Designing a nanobody against a FeoA-like domain

The target was a FeoA-like domain-containing protein from Thermodesulfobacteriota, part of a family associated with ferrous iron transport. The binding site spanned a patch of beta strands and the neighbouring helices, mixing hydrophobic side chains with polar and positively charged ones.

Target sequence: MENTHHQHLPPAFPLAMATEGESVRIVSLRQGRKIQEKLLSMGIKVNDKIEVIHRQGKGAILIAKGSNRYAFGGGMALKIEVTREN

Starting nanobody: QVQLQESGGGLVQPGGSLRLSCAASGLGGSIYFMGWFRQAPGKEREFVAMIDDSGDFTDYADSVKGRFTISRDNGKNTVYLQMDSLKPEDTAVYYCAAFLVIDSSSGPVEDTQSWGQGTQVTVSS

In silico complex, binder last:
């Protein structure tokens, strides 16, 4: 697929850097297989759209995927790459 | 190792109330979220409510907003779920969950989720 005014791959950034209320899309898992297997076991996979619901100190993050909620520690959130959903 | 002990389940009539409790041990000084999930027969486990370690942040599933209230003791690792205006569709096993924040910049990804064994809530006439 070609995009006439934007790159095919918007800039990726760590989930840990997303702000509350932001919708993001999971692009890749920088640390590889173990994180991918963990996310799959929770029902989360690459290309999923998620919303950042709440952030707590030390980088903890609560996200939503539909009616489900998932919490990650700061270390895990640093290893999940996302793009802004626009 | 986090251990979670739920209590407070039971049988109530529609419109009734129950209060669930979950005591956590083994958390240390970690920042965490705690919450409740439920699983009805033949259905997948679903989110009910969640609270952060300060007690200032709460979140609820749409199906329970306005009827359920999550709270915690000040500075304690015990959370409560006050369930009011109960309906037959609230019938489920309710599981307490703790989501730990592990501030580790080294080593493999660790399991940050702990679950209780569940407590049955039955809403029936």
């Amino acid at each position: 697929m070609e995009n006439t005014h934007h790159q095919h791959l918007p800039p990726a950034f760590p989930l840990a850097m997303a702000t509350e209320g932001e919708s993001v899309r999971i692009v890749s898992l920088r640390q590889g297989r173990k994180i991918q297997e963990k996310l799959l076991s929770m029902g989360i996979k690459v290309n999923d759209k998620i919303e950042v619901i709440h952030r707590q100190g030390k980088g903890a993050i609560l996200i939503a995927k539909g009616s489900n909620r998932y919490a990650f520690g700061g270390g895990m959130a640093l290893k999940i790459e996302v793009t802004r959903e626009n | 190792q986090v251990q979670l002990q739920e209590s407070g389940g039971g049988l109530v009539q529609p419109g009734g109330s129950l209060r669930l409790s979950c005591a956590a041990s083994g958390l240390g000084g970690s920042i965490y979220f705690m919450g409740w999930f439920r699983q009805a027969p033949g259905k997948e486990r679903e989110f009910v409510a969640m609270i952060d370690d300060s007690g200032d942040f709460t979140d609820y599933a749409d199906s329970v907003k306005g009827r359920f209230t999550i709270s915690r003791d000040n500075g304690k690792n015990t959370v409560y779920l006050q369930m009011d205006s109960l309906k037959p569709e609230d019938t489920a096993v309710y599981y307490c969950a703790a989501f730990l924040v592990i501030d580790s910049s080294s080593g493999p990804v660790e399991d940050t989720q702990s679950w209780g064994q569940g407590t049955q809530v039955t809403v029936s006439s």

Every structure and outcome here was computed, and none came from an assay. Numbering runs sequentially along each chain, without an antibody scheme.

At the start, the binder's F33, M50 and F57 gathered around target L62. Binder D52 and D53 hydrogen-bonded to target H54 and Q56, while binder D59 and D111 formed salt bridges with target R69 and K38. Each design was built on the running best and compared with it.

1. With V101->P in CDR3, predicted engagement with the target intensified. The valine had only grazed target G73 and G74, whereas proline packed against target A71 and F72. The pose shifted, bringing binder I102 onto target M42 and F72. Proline restricts the backbone and may have held the loop in a useful shape. This design became the running best.

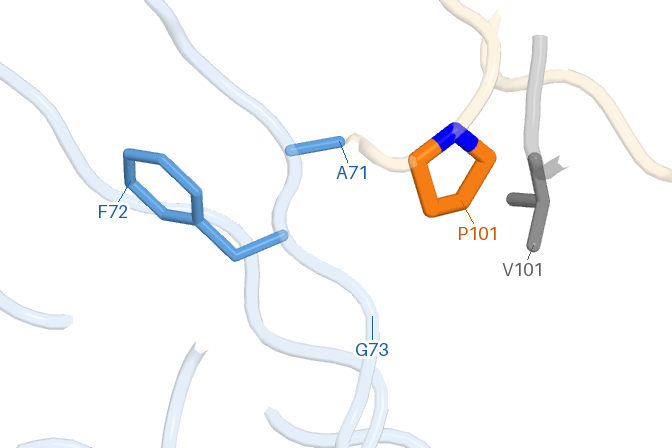
V101->P near target A71, F72 and G73, with the old binder laid onto the new pose (old side chain gray, new orange, target blue). In every panel, a dashed line is a polar contact in that particular model; the text goes by what most predictions agree on, which may be fewer bonds.

2. Where P101->V and S104->I were made, predicted affinity slipped. No reliable pose emerged. Undoing the proline plausibly cost its benefit, though isoleucine in place of a serine lying near target I35 and K79 may also have mattered.

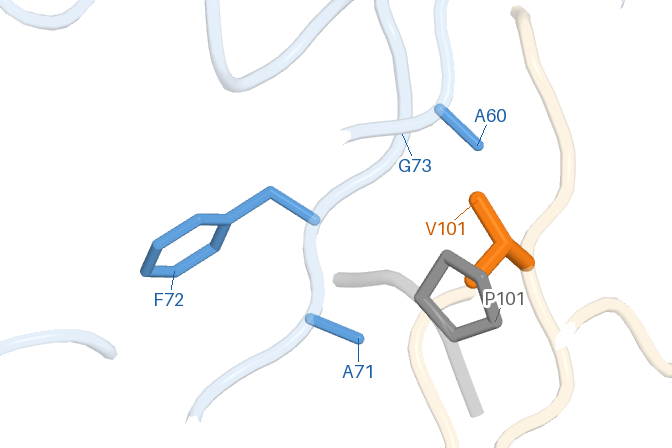
P101->V with target A60, A71, F72 and G73.

3. For F57->L with D103->I, the computed verdict was strongly detrimental. The binder could not be placed with confidence. Its F57 had covered target I53, H54 and L62, while its D103 had only brushed target M76. Leucine may have been a poor substitute for a flat ring, but the edits were not separated.

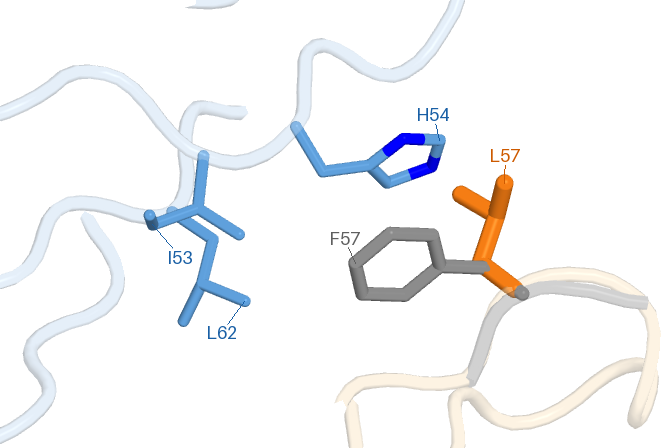
F57->L by target I53, H54 and L62, with the variant laid onto the earlier pose.

4. The F57->N and L100->F changes seemed to hurt predicted binding badly, again leaving the pose uncertain. A small polar amide would be ill suited to covering target I53 and L62. Binder L100 had made scant contact with target A71, and the effect of enlarging it remained unknown.

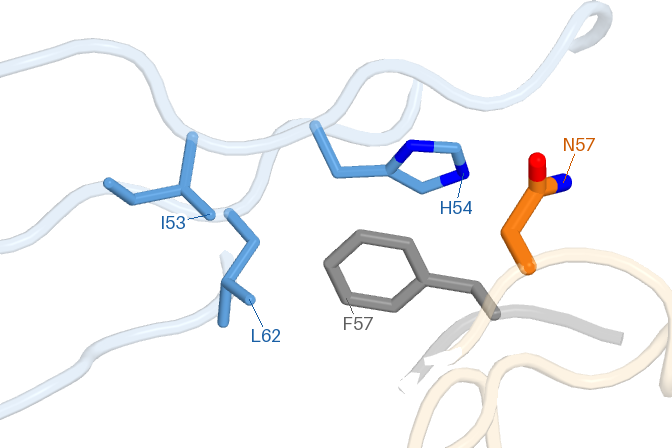
F57->N beside target I53, H54 and L62.

5. Against the target, the design with F33->Y and F57->W was predicted to outperform the running best. Tyrosine kept the ring's packing on target H54, L62 and A71 and added a hydrogen bond to H54, a natural use for a hydroxyl beside a histidine. Tryptophan covered the same residues as its predecessor, and binder I102 gained target Y70 and A71. Both edits were carried forward.

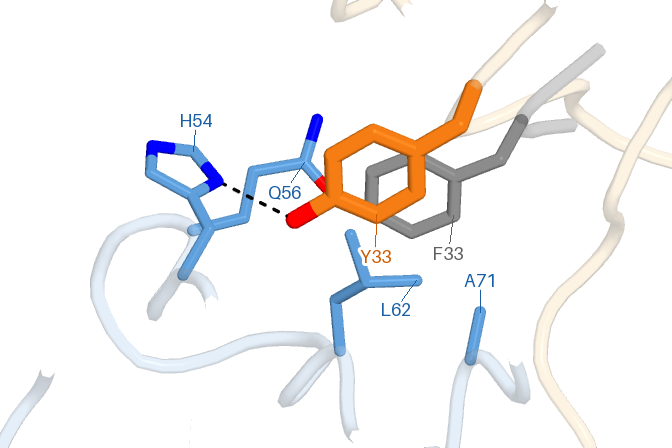
F33->Y among target H54, Q56, L62 and A71.

6. With D52->N and S104->A, modelled engagement strengthened. The aspartate had by now been only skimming target H54. Asparagine, whose amide can both donate and accept, hydrogen-bonded to target Q56. Alanine rested on target I35 as serine had. The new bond was an attractive explanation, though neither edit was tried alone. Both joined the running best.

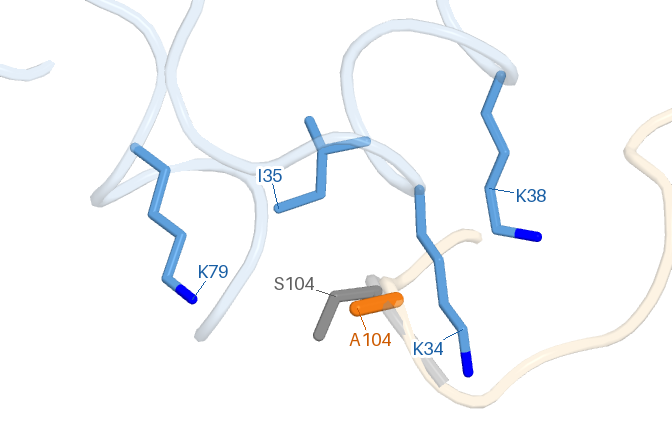
S104->A near target K34, I35, K38 and K79.

7. Where Y33->H, M50->E and S106->Y were made, predicted affinity fell steeply. Histidine retained only target L62 from the tyrosine's contacts. Glutamate formed a salt bridge with target R69 but gave up the methionine's packing on L62. The backbone bond from binder 106 to target K38 vanished, as did the bonds from binder N52 and D53 to target Q56. The new charge pair apparently could not offset these losses.

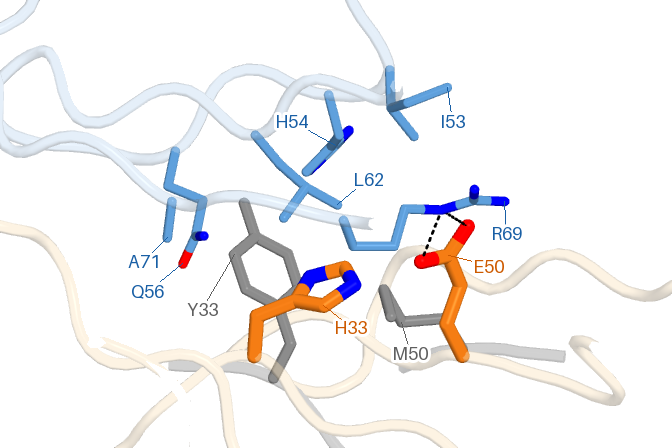
Y33->H and M50->E with target I53, H54, Q56, L62, R69 and A71.

8. For Y32->R, N52->A and S106->A, the computed verdict was detrimental. Arginine kept the tyrosine's contact with target A60 and hydrogen-bonded to target Q56, but alanine at 52 could not make the asparagine's bond to that same residue. Binder 106 let go of target K38, and binder I102 left target Y70. The blame could not be assigned to one edit.

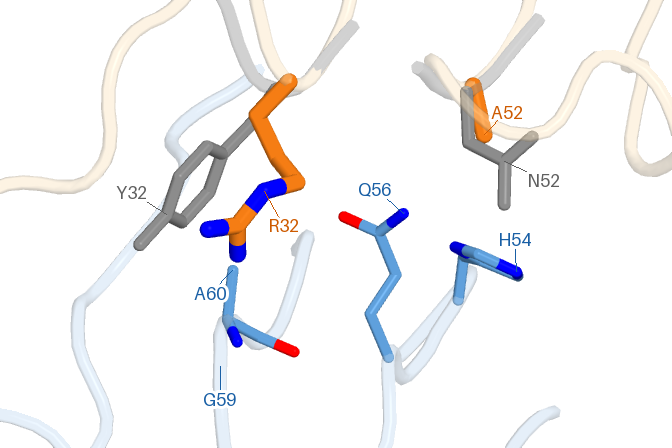
Y32->R and N52->A near target H54, Q56, G59 and A60.

9. The M50->W and N52->S changes appeared very harmful to predicted binding, and no dependable pose was found. The flexible methionine had fitted against target L62 and R69, where a rigid indole may have been too bulky. Serine may also have been too short to reach target Q56.

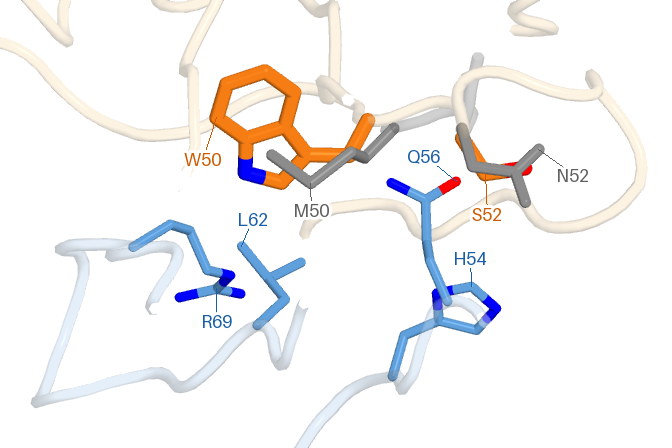
M50->W and N52->S with target H54, Q56, L62 and R69.

10. The I102->P and D103->L design was predicted to perform far below the running best, with its placement unresolved. Binder I102 had packed on target M42, Y70 and F72 while pairing its backbone with target A71 and G73. Proline lacks the amide hydrogen such pairing uses, making it the likelier culprit, since binder D103 had been peripheral.

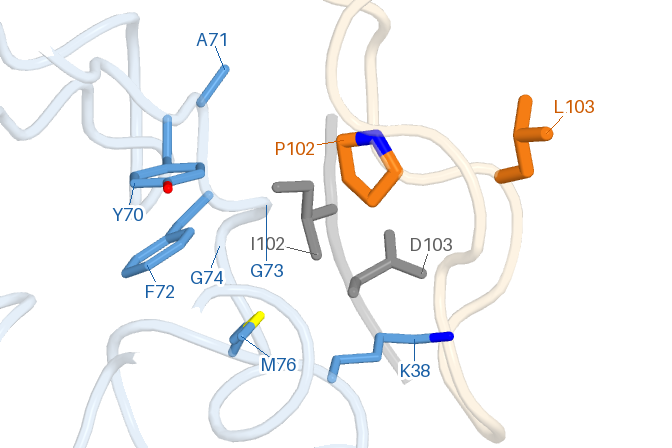
I102->P and D103->L laid onto the earlier pose, by target K38, Y70, A71, F72, G73, G74 and M76.

11. With W57->T and A104->W, predicted engagement faded sharply. Threonine hydrogen-bonded to target H54 but lost I53 and L62. The tryptophan at 104 spread beyond target I35 onto K38, L39 and M42, yet binder N52 lost target Q56 and binder I102 lost target Y70. Broader coverage of the helix did not rescue the design.

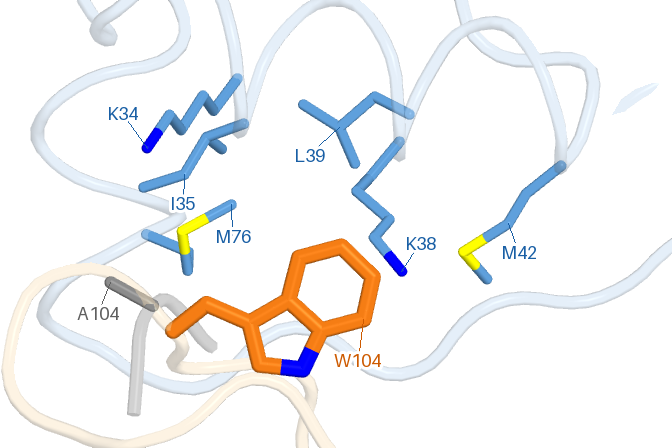
A104->W against target K34, I35, K38, L39, M42 and M76.

12. Where Y33->R, L100->S and P101->L were made, computed affinity dropped a long way, and the model settled on no convincing pose. Binder L100 and P101 had touched target A71 only lightly. Losing the tyrosine's ring on the strands, the proline's stiffness, or both could have explained the drop.

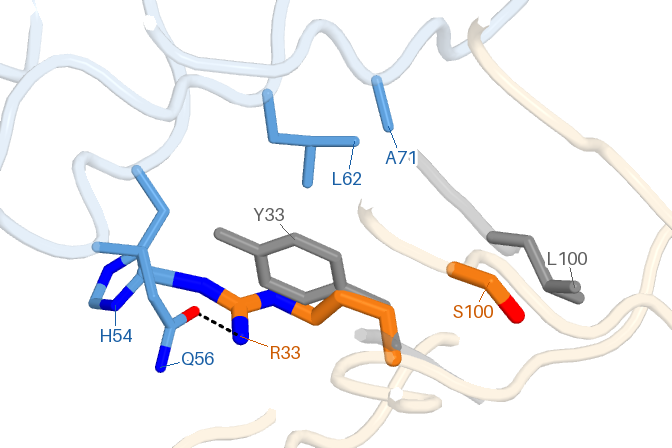
Y33->R and L100->S near target H54, Q56, L62 and A71.

13. For D59->L, L100->I and G107->A, the predicted effect was detrimental. Leucine could not replace the aspartate's salt bridge to target R69, and position 100 stayed marginal. The backbone bonds from binder 106 and 107 to target K38 disappeared, along with binder I102's contact with target Y70. The lost charge pair was one plausible cause among several.

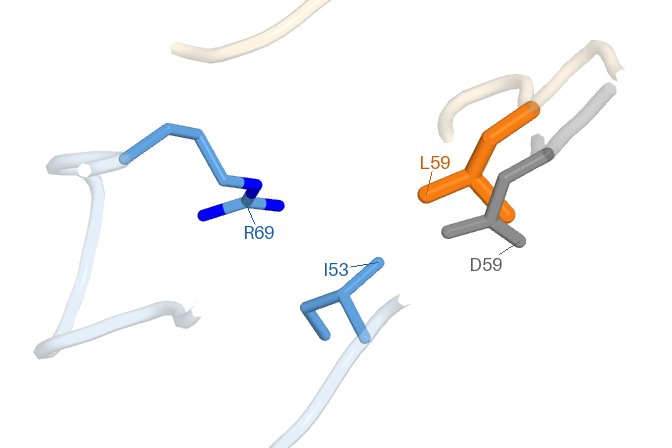
D59->L near target I53 and R69.

14. The W57->F change seemed to do essentially nothing to predicted binding. Phenylalanine covered target I53, H54 and L62 just as tryptophan had, and binder F47 gained a backbone hydrogen bond to target S67. Either ring sufficed, suggesting that Y33 had driven the gain in design 5. The running best kept W57.

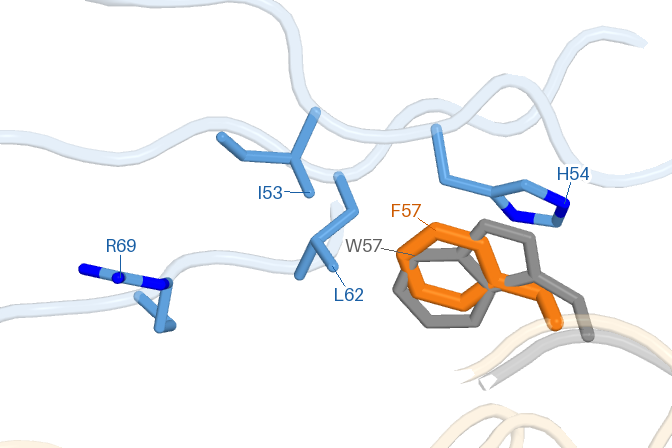
W57->F with target I53, H54, L62 and R69.

15. The I102->L design was predicted to do worse than the running best. Leucine preserved the backbone pairing and the packing on target M42 and F72, but traded target Y70 for M76. Shape evidently mattered, perhaps because isoleucine's beta branch suits a strand-like backbone.

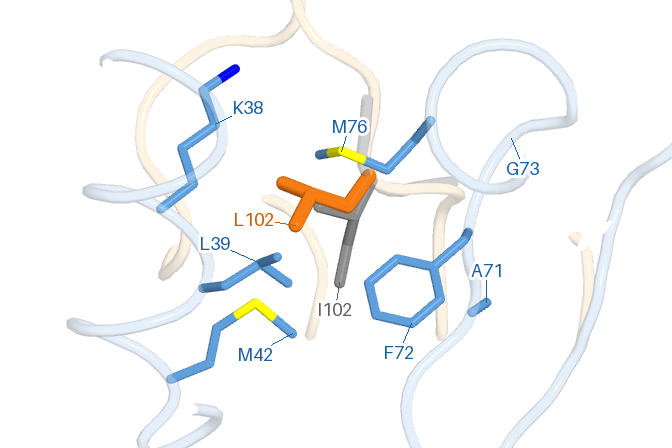
I102->L among target K38, L39, M42, A71, F72, G73 and M76.

16. With D59->P and S106->G, modelled engagement weakened greatly. The salt bridge to target R69 went, and binder M50 came off target L62. Glycine merely skirted target I35 and K38, without the serine's backbone bond. Proline may have distorted the binder strand next to CDR2, though glycine could also have loosened CDR3.

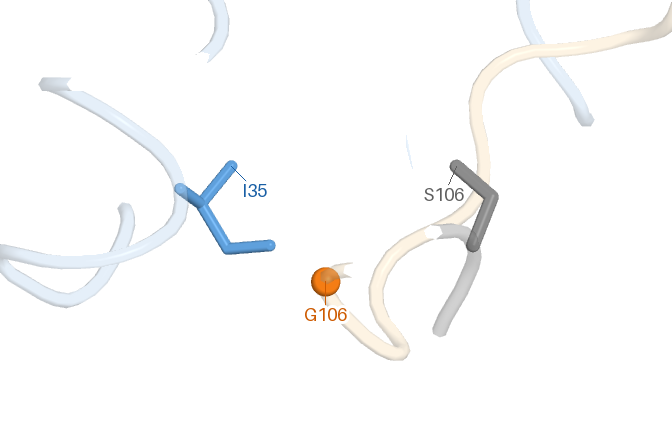
S106->G near target I35, with the old binder laid onto the new pose.

17. Where Y33->W, D59->T and F99->W were made, predicted affinity declined. Both tryptophans reached further: binder W33 kept the bond to target H54 and added A60 and I61, while binder W99 extended from target R69 to L62, Y70 and A71. However, threonine lost the R69 salt bridge, and binder W57, I102 and V109 left target L62, Y70 and M42, respectively. The larger rings may have displaced useful neighbours.

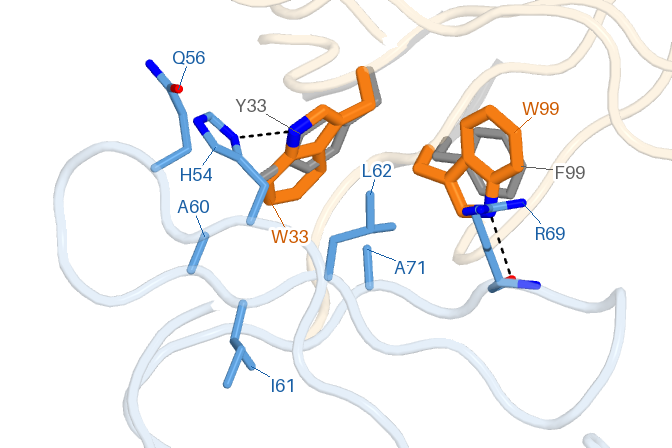
Y33->W and F99->W with target H54, Q56, A60, I61, L62, R69 and A71.

18. For D103->Y, the computed verdict was unfavorable. Where aspartate had hardly engaged, tyrosine packed on target G73 and made a backbone hydrogen bond to target K38. Binder A104 also gained target M76 and K79. These contacts did not explain the decline.

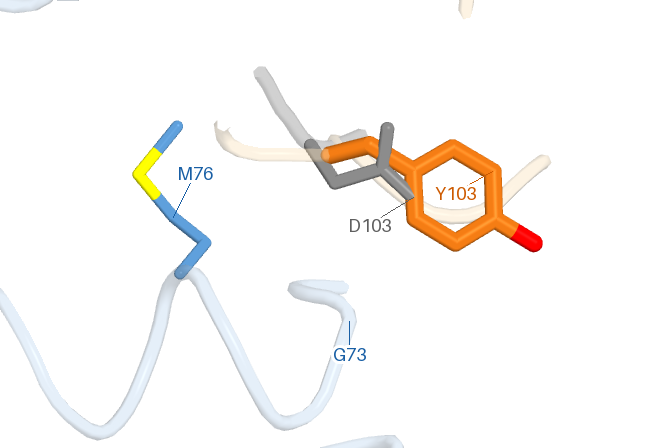
D103->Y beside target G73 and M76.

19. The D56->S, W57->F and G107->L changes seemed to help predicted binding. Phenylalanine kept the tryptophan's contacts, and neither S56 nor L107 steadily touched the target. Binder F47 bonded to target S67 and binder Q113 packed on target M42, while the backbone bonds from 106 and 107 to target K38 were lost. Since W57->F alone had been neutral, the other edits probably contributed, though how was unclear. All three were kept.

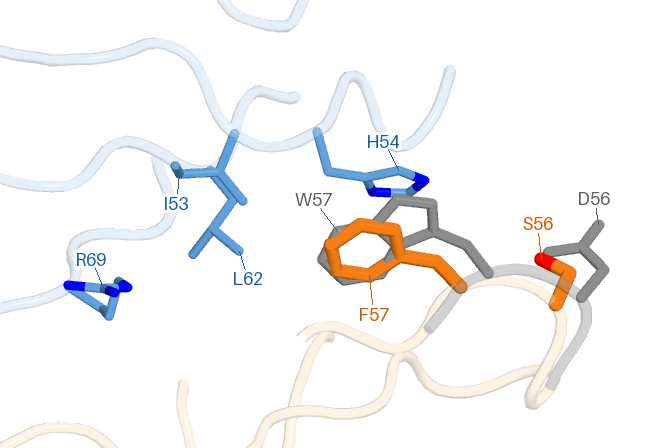
W57->F and D56->S with target I53, H54, L62 and R69.

Design 19 was the overall best, with a confidently modelled interface and far better predicted binding than the start. It carried F33->Y, D52->N, D56->S, V101->P, S104->A and G107->L, with position 57 back at phenylalanine.

Final nanobody: QVQLQESGGGLVQPGGSLRLSCAASGLGGSIYYMGWFRQAPGKEREFVAMINDSGSFTDYADSVKGRFTISRDNGKNTVYLQMDSLKPEDTAVYYCAAFLPIDASSLPVEDTQSWGQGTQVTVSS

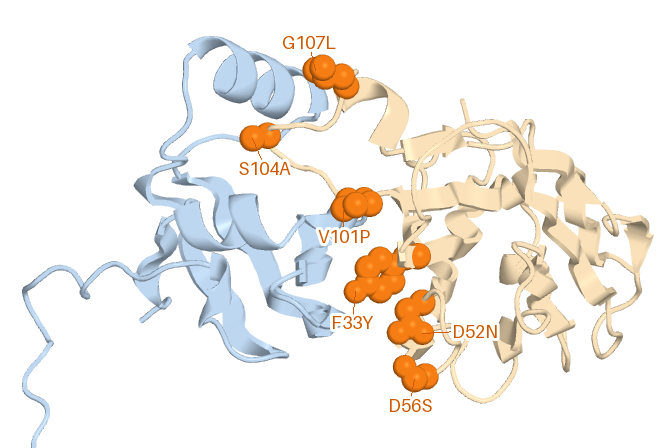
The final complex, with the target pale blue, the binder pale orange and side chains that differ from the start as orange spheres.

The predictions favored a binder that covered the target's strands with aromatic rings: tyrosine at 33, bonding to target H54 and packing on L62 and A71, and phenylalanine or tryptophan at 57, over target I53, H54 and L62. Flexible, hydrophobic M50 sat between these target strands' L62 and R69, with binder F37, F47 and F99 also packing on the arginine. Binder N52 and D53 supplied polar partners for target Q56.

In CDR3, the predictions favored proline at 101 followed by isoleucine at 102, which paired backbones with target A71 and G73 and packed on M42, Y70 and F72. A small residue at 104 accompanied the best designs, and the backbone bonds to target K38 were dispensable.

The things to avoid were replacing I102, even with leucine, putting tyrosine at 103, and adding bulk merely to gain contacts. Designs that removed the ring at 57 or replaced D59 also all fared worse, although always alongside other edits, and D59's salt bridge was not among the final design's main contacts.